Shaping a minibinder for a DUF4878 protein

The target is a DUF4878 domain-containing protein from an unclassified Anaerobiospirillum, possibly just one domain of it. Its site is largely helical, with hydrophobic residues beside charged ones, bordered by strands and loops. All structures and binding effects here are computed, not measured in a laboratory.

Target sequence: MMKFIRNTLTAAALALALTACGEPTQQVCATYIEGIYGNDPAKVMSTFNTNDAAPEKVREVHGKLKLILDEGQKEIAKRGGMDSYEIVDEKRAGNEALVTVKVKFKDGSVDEHQVPLVKVKGKWYVTNM

Starting binder, 63 residues: MLEEPRKVVEEFVKKFPKQSPISFVKFFYDIPLAFDLSEEEFKEIMRYYLRLYREIERERRRR

Computed backbone of the complex, before any changes:
């Protein structure tokens, strides 16, 4: 399965956003959601702040992230996979933000995701609630 | 058996009962940073987390 096909379609939708400024919080959130639903551990991990982690710990946690995403794919597959997603809300307060995403599955069902973000040294990262 | 990480998962699920469990990958990313779990123990905790959300969804639909 070629993950770049999905990224190409997303990139086509974002091509207009790249010619205009997009919100950094929403770009990070989109990367996170696309990484999860596309089973792309590197893309998901790129949204985390790992600056303070030892390299051997980062490698160990990367392996665990693969396990998390593999289990998540089983749940996603039960609903036919992601059809589309839409960022429907953002609440921002200083260096904190909460982005709400609705994911529509191919079976017609919908999940709501609230993705917490924190700004550290001028860059936004996915964090814990 | 895995009492401490199970408790952490239970508290999280209680706090966020309406969220999709799939969107909380960051939460599960932090579990191996806090606990020294084998691959099988980690999978067990992930399945427990998913089971808790399925129970909440089942209860909600019966009401």
């Amino acid at each position: 399965m070629m993950k770049f096909i999905r990224n190409t379609l997303t990139a086509a939708a974002l091509a207009l956003a790249l010619t205009a400024c997009g919100e950094p919080t929403q770009q990070v959130c989109a990367t996170y959601i696309e990484g999860i639903y596309g089973n792309d551990p590197a893309k998901v991990m790129s949204t985390f702040n790992t600056n303070d982690a030892a390299p051997e710990k980062v490698r160990e946690v990367h392996g665990k992230l693969k396990l998390i995403l593999d289990e998540g794919q089983k749940e996603i597959a039960k609903r036919g996979g992601m059809d589309s997603y839409e960022i429907v809300d953002e609440k921002r307060a200083g260096n904190e933000a909460l982005v709400t995403v609705k994911v529509k599955f191919k079976d017609g069902s919908v999940d709501e995701h609230q993705v917490p973000l924190v700004k550290v040294k001028g860059k936004w990262y996915v964090t814990n609630m | 058996m895995l009492e401490e990480p199970r408790k952490v998962v239970e508290e999280f699920v209680k706090k966020f009962p309406k969220q999709s469990p799939i969107s909380f990958v960051k939460f599960f990313y932090d579990i191996p940073l806090a606990f020294d779990l084998s691959e099988e123990e980690f999978k067990e905790i992930m399945r427990y987390y998913l089971r808790l959300y399925r129970e909440i969804e089942r209860e909600r639909r019966r009401r």

Each trial makes replacements in the binder's parent sequence, the best design so far, and is compared with it.

What do Lys26 to Arg, Phe27 to Tyr and Leu37 to Gln do together? Result: predicted binding is weaker. In the parent, Lys26 lies against target Phe48, Val126 and Thr127, while the other two only graze the target. The variant has no reliable pose, so the cause is unclear.

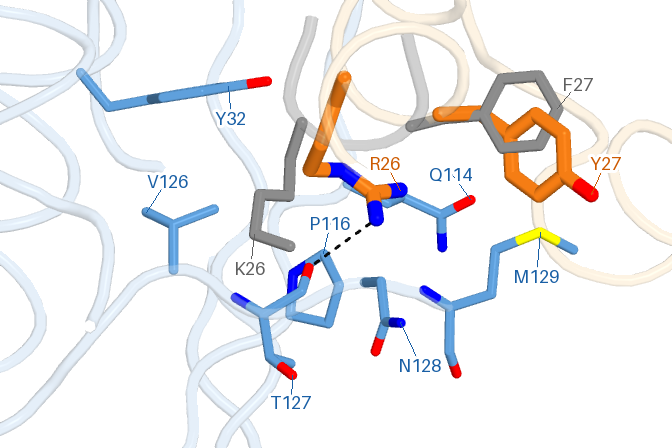
Lys26 to Arg and Phe27 to Tyr near target Tyr32, Thr127 and Asn128, with old side chains gray, new ones orange and target residues blue. Only one of the repeated predictions is pictured each time, with dashes for its possible hydrogen bonds; the discussion ignores those that don't recur across predictions.

How does Leu50 to Thr, in the binder's third helix, fare? Result: it scores below the parent. Leucine rests against target Glu75, whereas threonine makes no lasting contact, probably because it is too short.

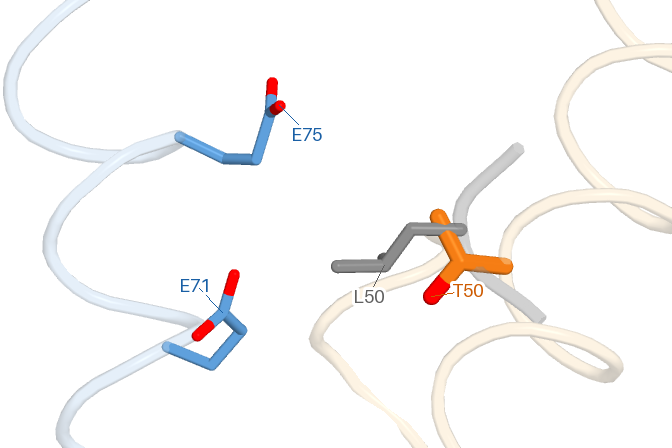
Leu50 to Thr, with target Glu71 and Glu75.

What about Gln19 to Ala, in a binder loop? Result: predicted binding is about the same, and the parent stays. The hydrogen bond to target Gln114's backbone disappears and the binder shifts. Its Pro21 gains contact with target Tyr37 and Ile76, which may compensate.

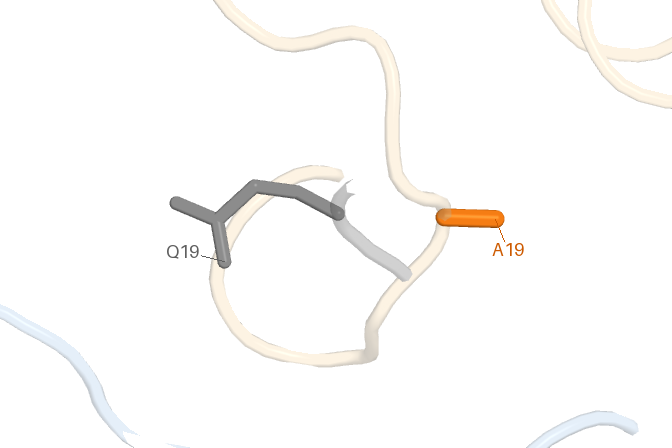
Gln19 to Ala, with the old binder laid onto the new pose.

What follows from Ser23 to Phe with Leu50 to Tyr? Result: the predicted effect is negative. Phe23 reaches target Ile33 and Tyr37 but gives up serine's hydrogen bond to target His113. Tyr50 adds target Glu71 and Gly72, while binder Ser20 loses its bonds to the target strand. The extra packing may not repay those polar losses.

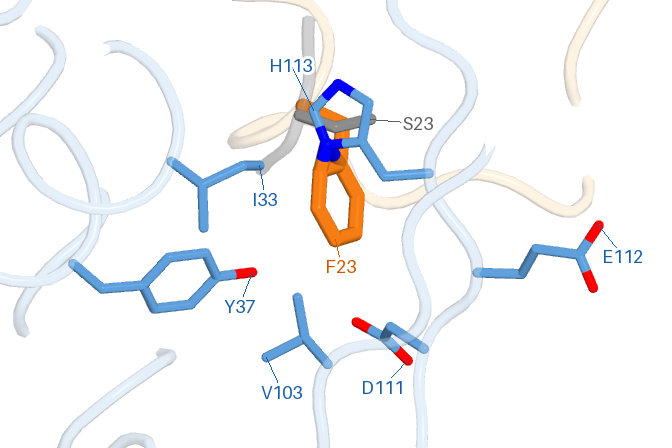
Ser23 to Phe, with target Ile33, Tyr37, Asp111 and His113.

How do Pro32 to Lys, Leu33 to Tyr and Met46 to Tyr combine? Result: the variant scores below the parent. The original residues touch target Lys64, Val61 and Ile68, respectively, among others. No dependable pose emerges to show what their replacements do.

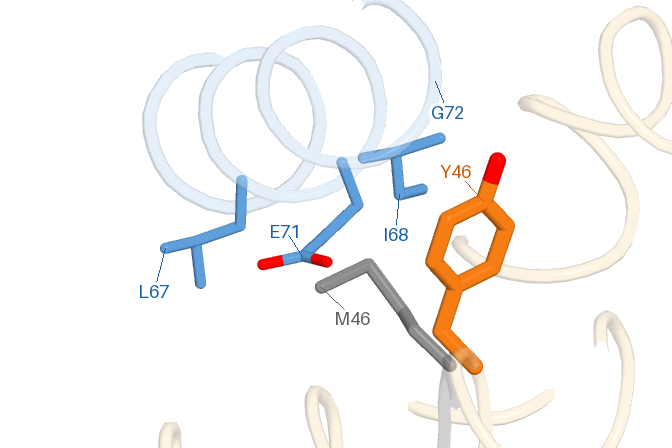
Met46 to Tyr, with target Leu67, Ile68 and Glu71.

What happens with Leu50 to Ala? Result: predicted binding is weaker. The pose is uncertain, but alanine, like threonine, plausibly leaves target Glu75 without a partner.

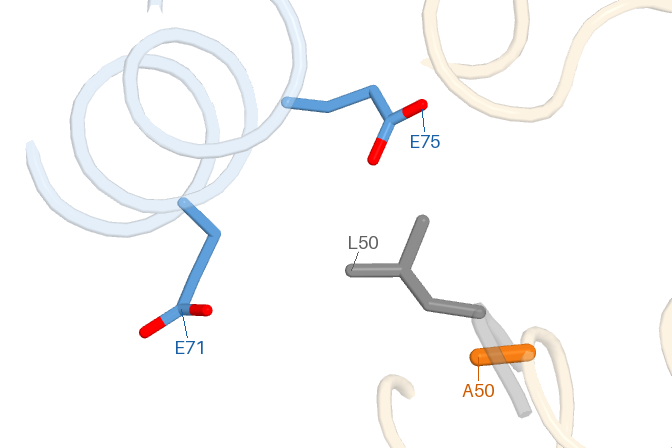
Leu50 to Ala, with target Glu71 and Glu75.

And Phe16 to Leu with Met46 to Glu? Result: predicted binding is far weaker, with no trustworthy pose. Phe16 had touched target Met129, and Met46 had covered target Leu67, Ile68 and Glu71. A negative charge beside two hydrophobic residues and a glutamate could be costly, though neither replacement is tested alone.

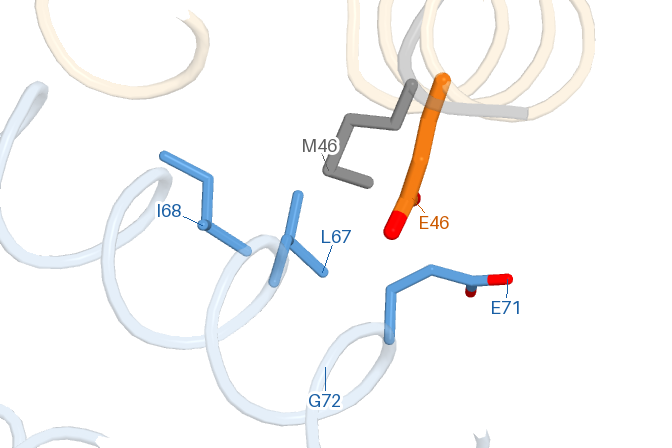
Met46 to Glu near target Leu67, Ile68 and Glu71, with the variant laid onto the earlier pose.

What comes of Val25 to Ile and Phe42 to His? Result: the pair scores below the parent. Val25 nestles among target Tyr32, Ile36, Ile68 and Leu69, and Phe42 covers target Lys64, Leu67 and Ile68. Crowding at 25 or polarity at 42 might be responsible, but the pose is too uncertain to tell.

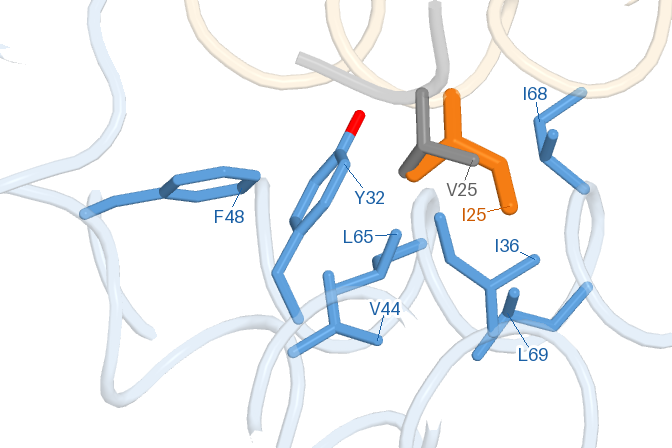
Val25 to Ile, with target Tyr32, Ile36, Ile68 and Leu69.

How do Lys26 to Gly and Leu50 to Met compare? Result: the predicted effect is roughly neutral, so the parent is kept. Gly26 loses lysine's packing but retains the backbone hydrogen bond to target Tyr32. Met50 still reaches target Glu75, and new contacts from binder Phe12 and Phe16 may offset the loss.

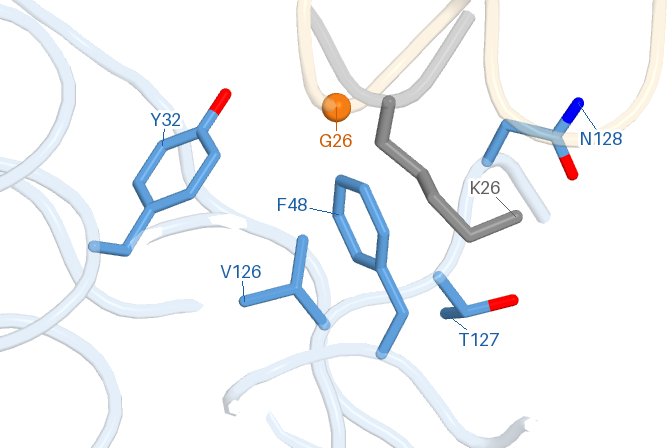
Lys26 to Gly, with target Tyr32, Phe48, Val126 and Thr127.

What does Pro32 to Met do in the second helix? Result: predicted binding is stronger, and this becomes the parent sequence. Proline touched only target Lys64, while the longer, flexible methionine also reaches target Val61, probably burying more hydrophobic surface. Elsewhere, binder Pro21 settles against target Tyr37 and Ile76, and Ser20 trades its hydrogen bond with target Asp111 for one with His113.

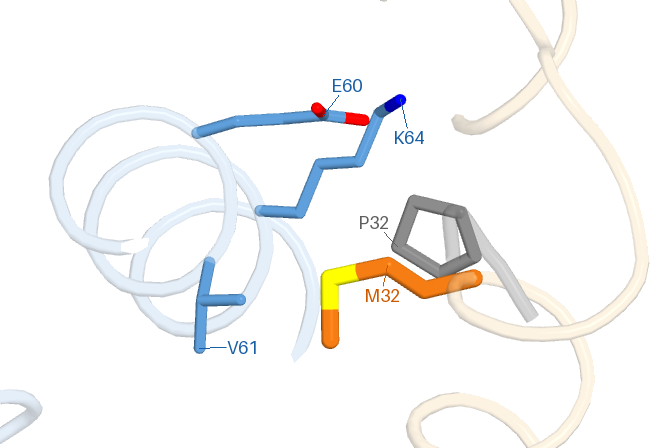
Pro32 to Met, with target Glu60, Val61 and Lys64.

How does Met46 to Val fare on this parent? Result: the predicted effect is negative. Valine keeps target Glu71 but loses Leu67 and Ile68, and the pose moves. In this setting, methionine's reach seems useful.

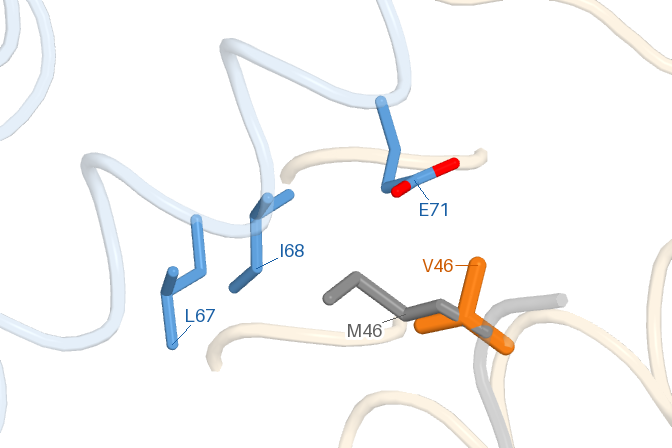
Met46 to Val, with target Leu67, Ile68 and Glu71.

What about Val25 to Ser, Lys26 to Met and Leu37 to Val? Result: the variant scores far below the parent. In a shifted pose, Ser25 only brushes target Ile36 and Ile68, where valine had packed. Met26 loses lysine's hydrogen bond to target Thr127's backbone, while Val37 preserves a backbone bond to target Lys64. A small polar residue in a hydrophobic pocket is a likely culprit, though it is not isolated.

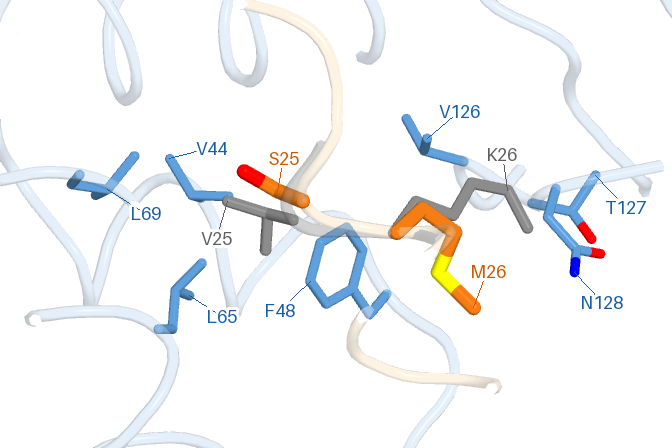
Lys26 to Met and Val25 to Ser near target Phe48, Leu65 and Thr127, with the old binder laid onto the new pose.

What is the effect of Lys26 to Tyr, Tyr29 to His and Met32 to Leu? Result: predicted binding is weaker. His29 still meets target Phe48, and Leu32 still meets target Val61 and Lys64. Tyr26 keeps target Pro116 but loses Asn128 and the bond to Thr127, which may contribute.

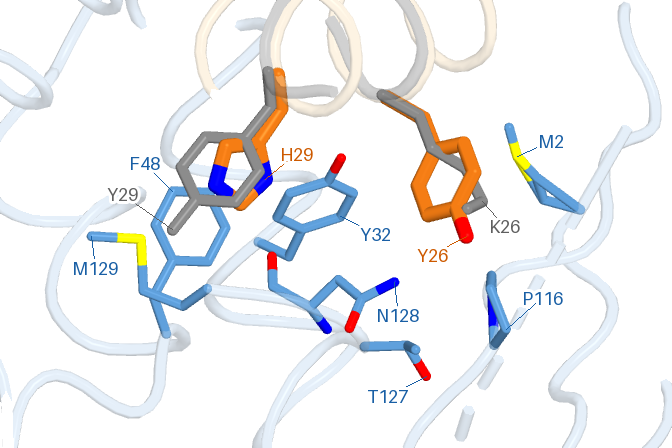
Lys26 to Tyr and Tyr29 to His, with target Phe48, Pro116, Thr127 and Asn128.

What happens with Phe24 to Tyr and Phe42 to Tyr? Result: the design scores below the parent. Tyr24 gains a hydrogen bond to target Gly72's backbone but stops packing against it and Glu71, and Tyr42 loses target Lys64. The added hydroxyls may disturb a close fit around target Ile68.

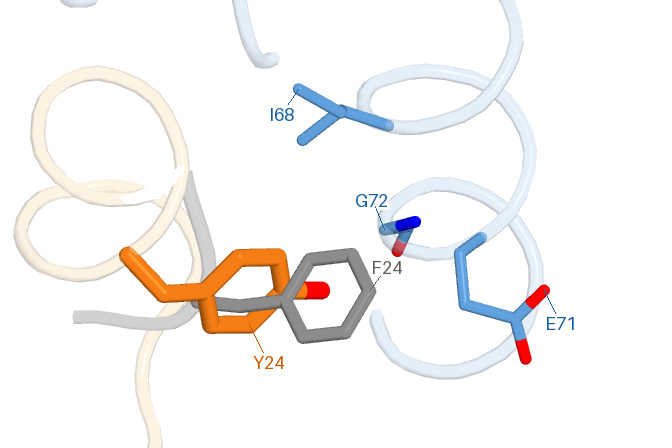
Phe24 to Tyr, with target Ile68, Glu71 and Gly72.

How about Asp30 to Lys with Leu50 to Arg? Result: the predicted effect is positive, and both enter the parent sequence. Position 30 moves from target Asn128 to Met129, packing against it and hydrogen bonding to its backbone. Where leucine simply touched target Glu71 and Glu75, arginine forms salt bridges with both, despite nearby target Lys74 and Lys78. Charge pairing plausibly helps, but the credit cannot be divided.

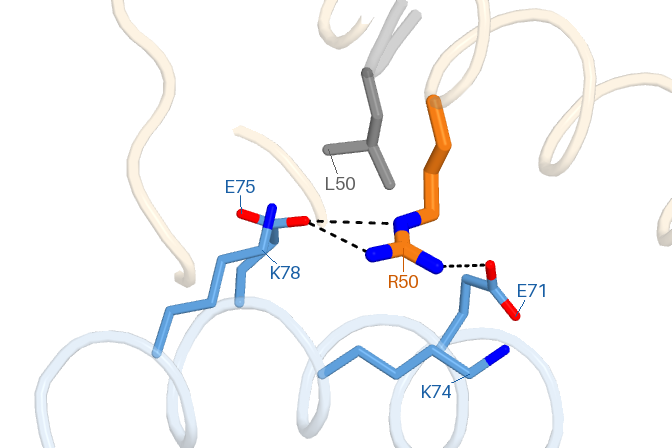
Leu50 to Arg, with target Glu71, Lys74, Glu75 and Lys78.

What do Met46 to Val, Arg50 to Gly and Tyr53 to Lys do together? Result: the variant scores above the parent, and all three are kept. Val46 again gives up target Leu67 and Ile68, and Gly50 loses the salt bridges. However, Lys53 pairs with target Glu75 where tyrosine had no stable contact, and binder Tyr49 now rests on target Glu71. Moving the positive charge may serve Glu75 while easing repulsion from the target's lysines. That could explain why small residues at 46 and 50, unfavorable alone in earlier parents, are accepted here.

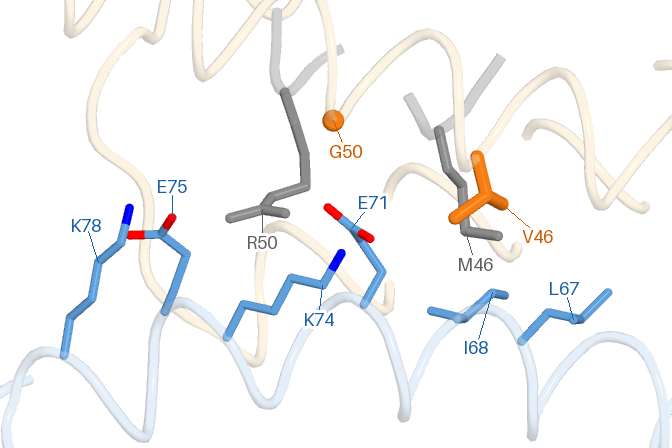
Arg50 to Gly and Met46 to Val, with target Leu67, Ile68, Glu71, Lys74 and Glu75.

That last variant is the best overall, scoring far above the start with a confidently predicted interface. It carries Asp30 to Lys, Pro32 to Met, Met46 to Val, Leu50 to Gly and Tyr53 to Lys.

Final sequence: MLEEPRKVVEEFVKKFPKQSPISFVKFFYKIMLAFDLSEEEFKEIVRYYGRLKREIERERRRR

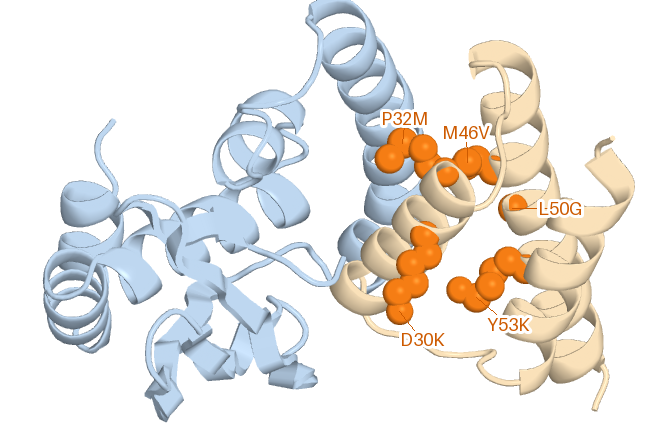
The final complex, with the target pale blue, the binder pale orange and side chains that differ from the start as orange spheres.

For this target, the predictions favor a hydrophobic core supplied mainly by the binder's second helix. Binder Phe24, Val25 and Phe28, joined by Phe42, surround target Ile68, while binder Pro21 and Ile22 cover target Tyr37. Methionine at 32 suits target Val61 and Lys64, the only gain traced to a single replacement. Binder Tyr29 meets target Phe48 and, with Lys26 and Lys30, target Met129.

Along the third helix, the predictions favor a long, positive side chain at 50 or 53 that reaches target Glu75. They argue against shortening 46 or 50 without compensating changes nearby. On evidence from combined replacements only, they also discourage polar groups at 24, 25 and 42 and a negative charge at 46.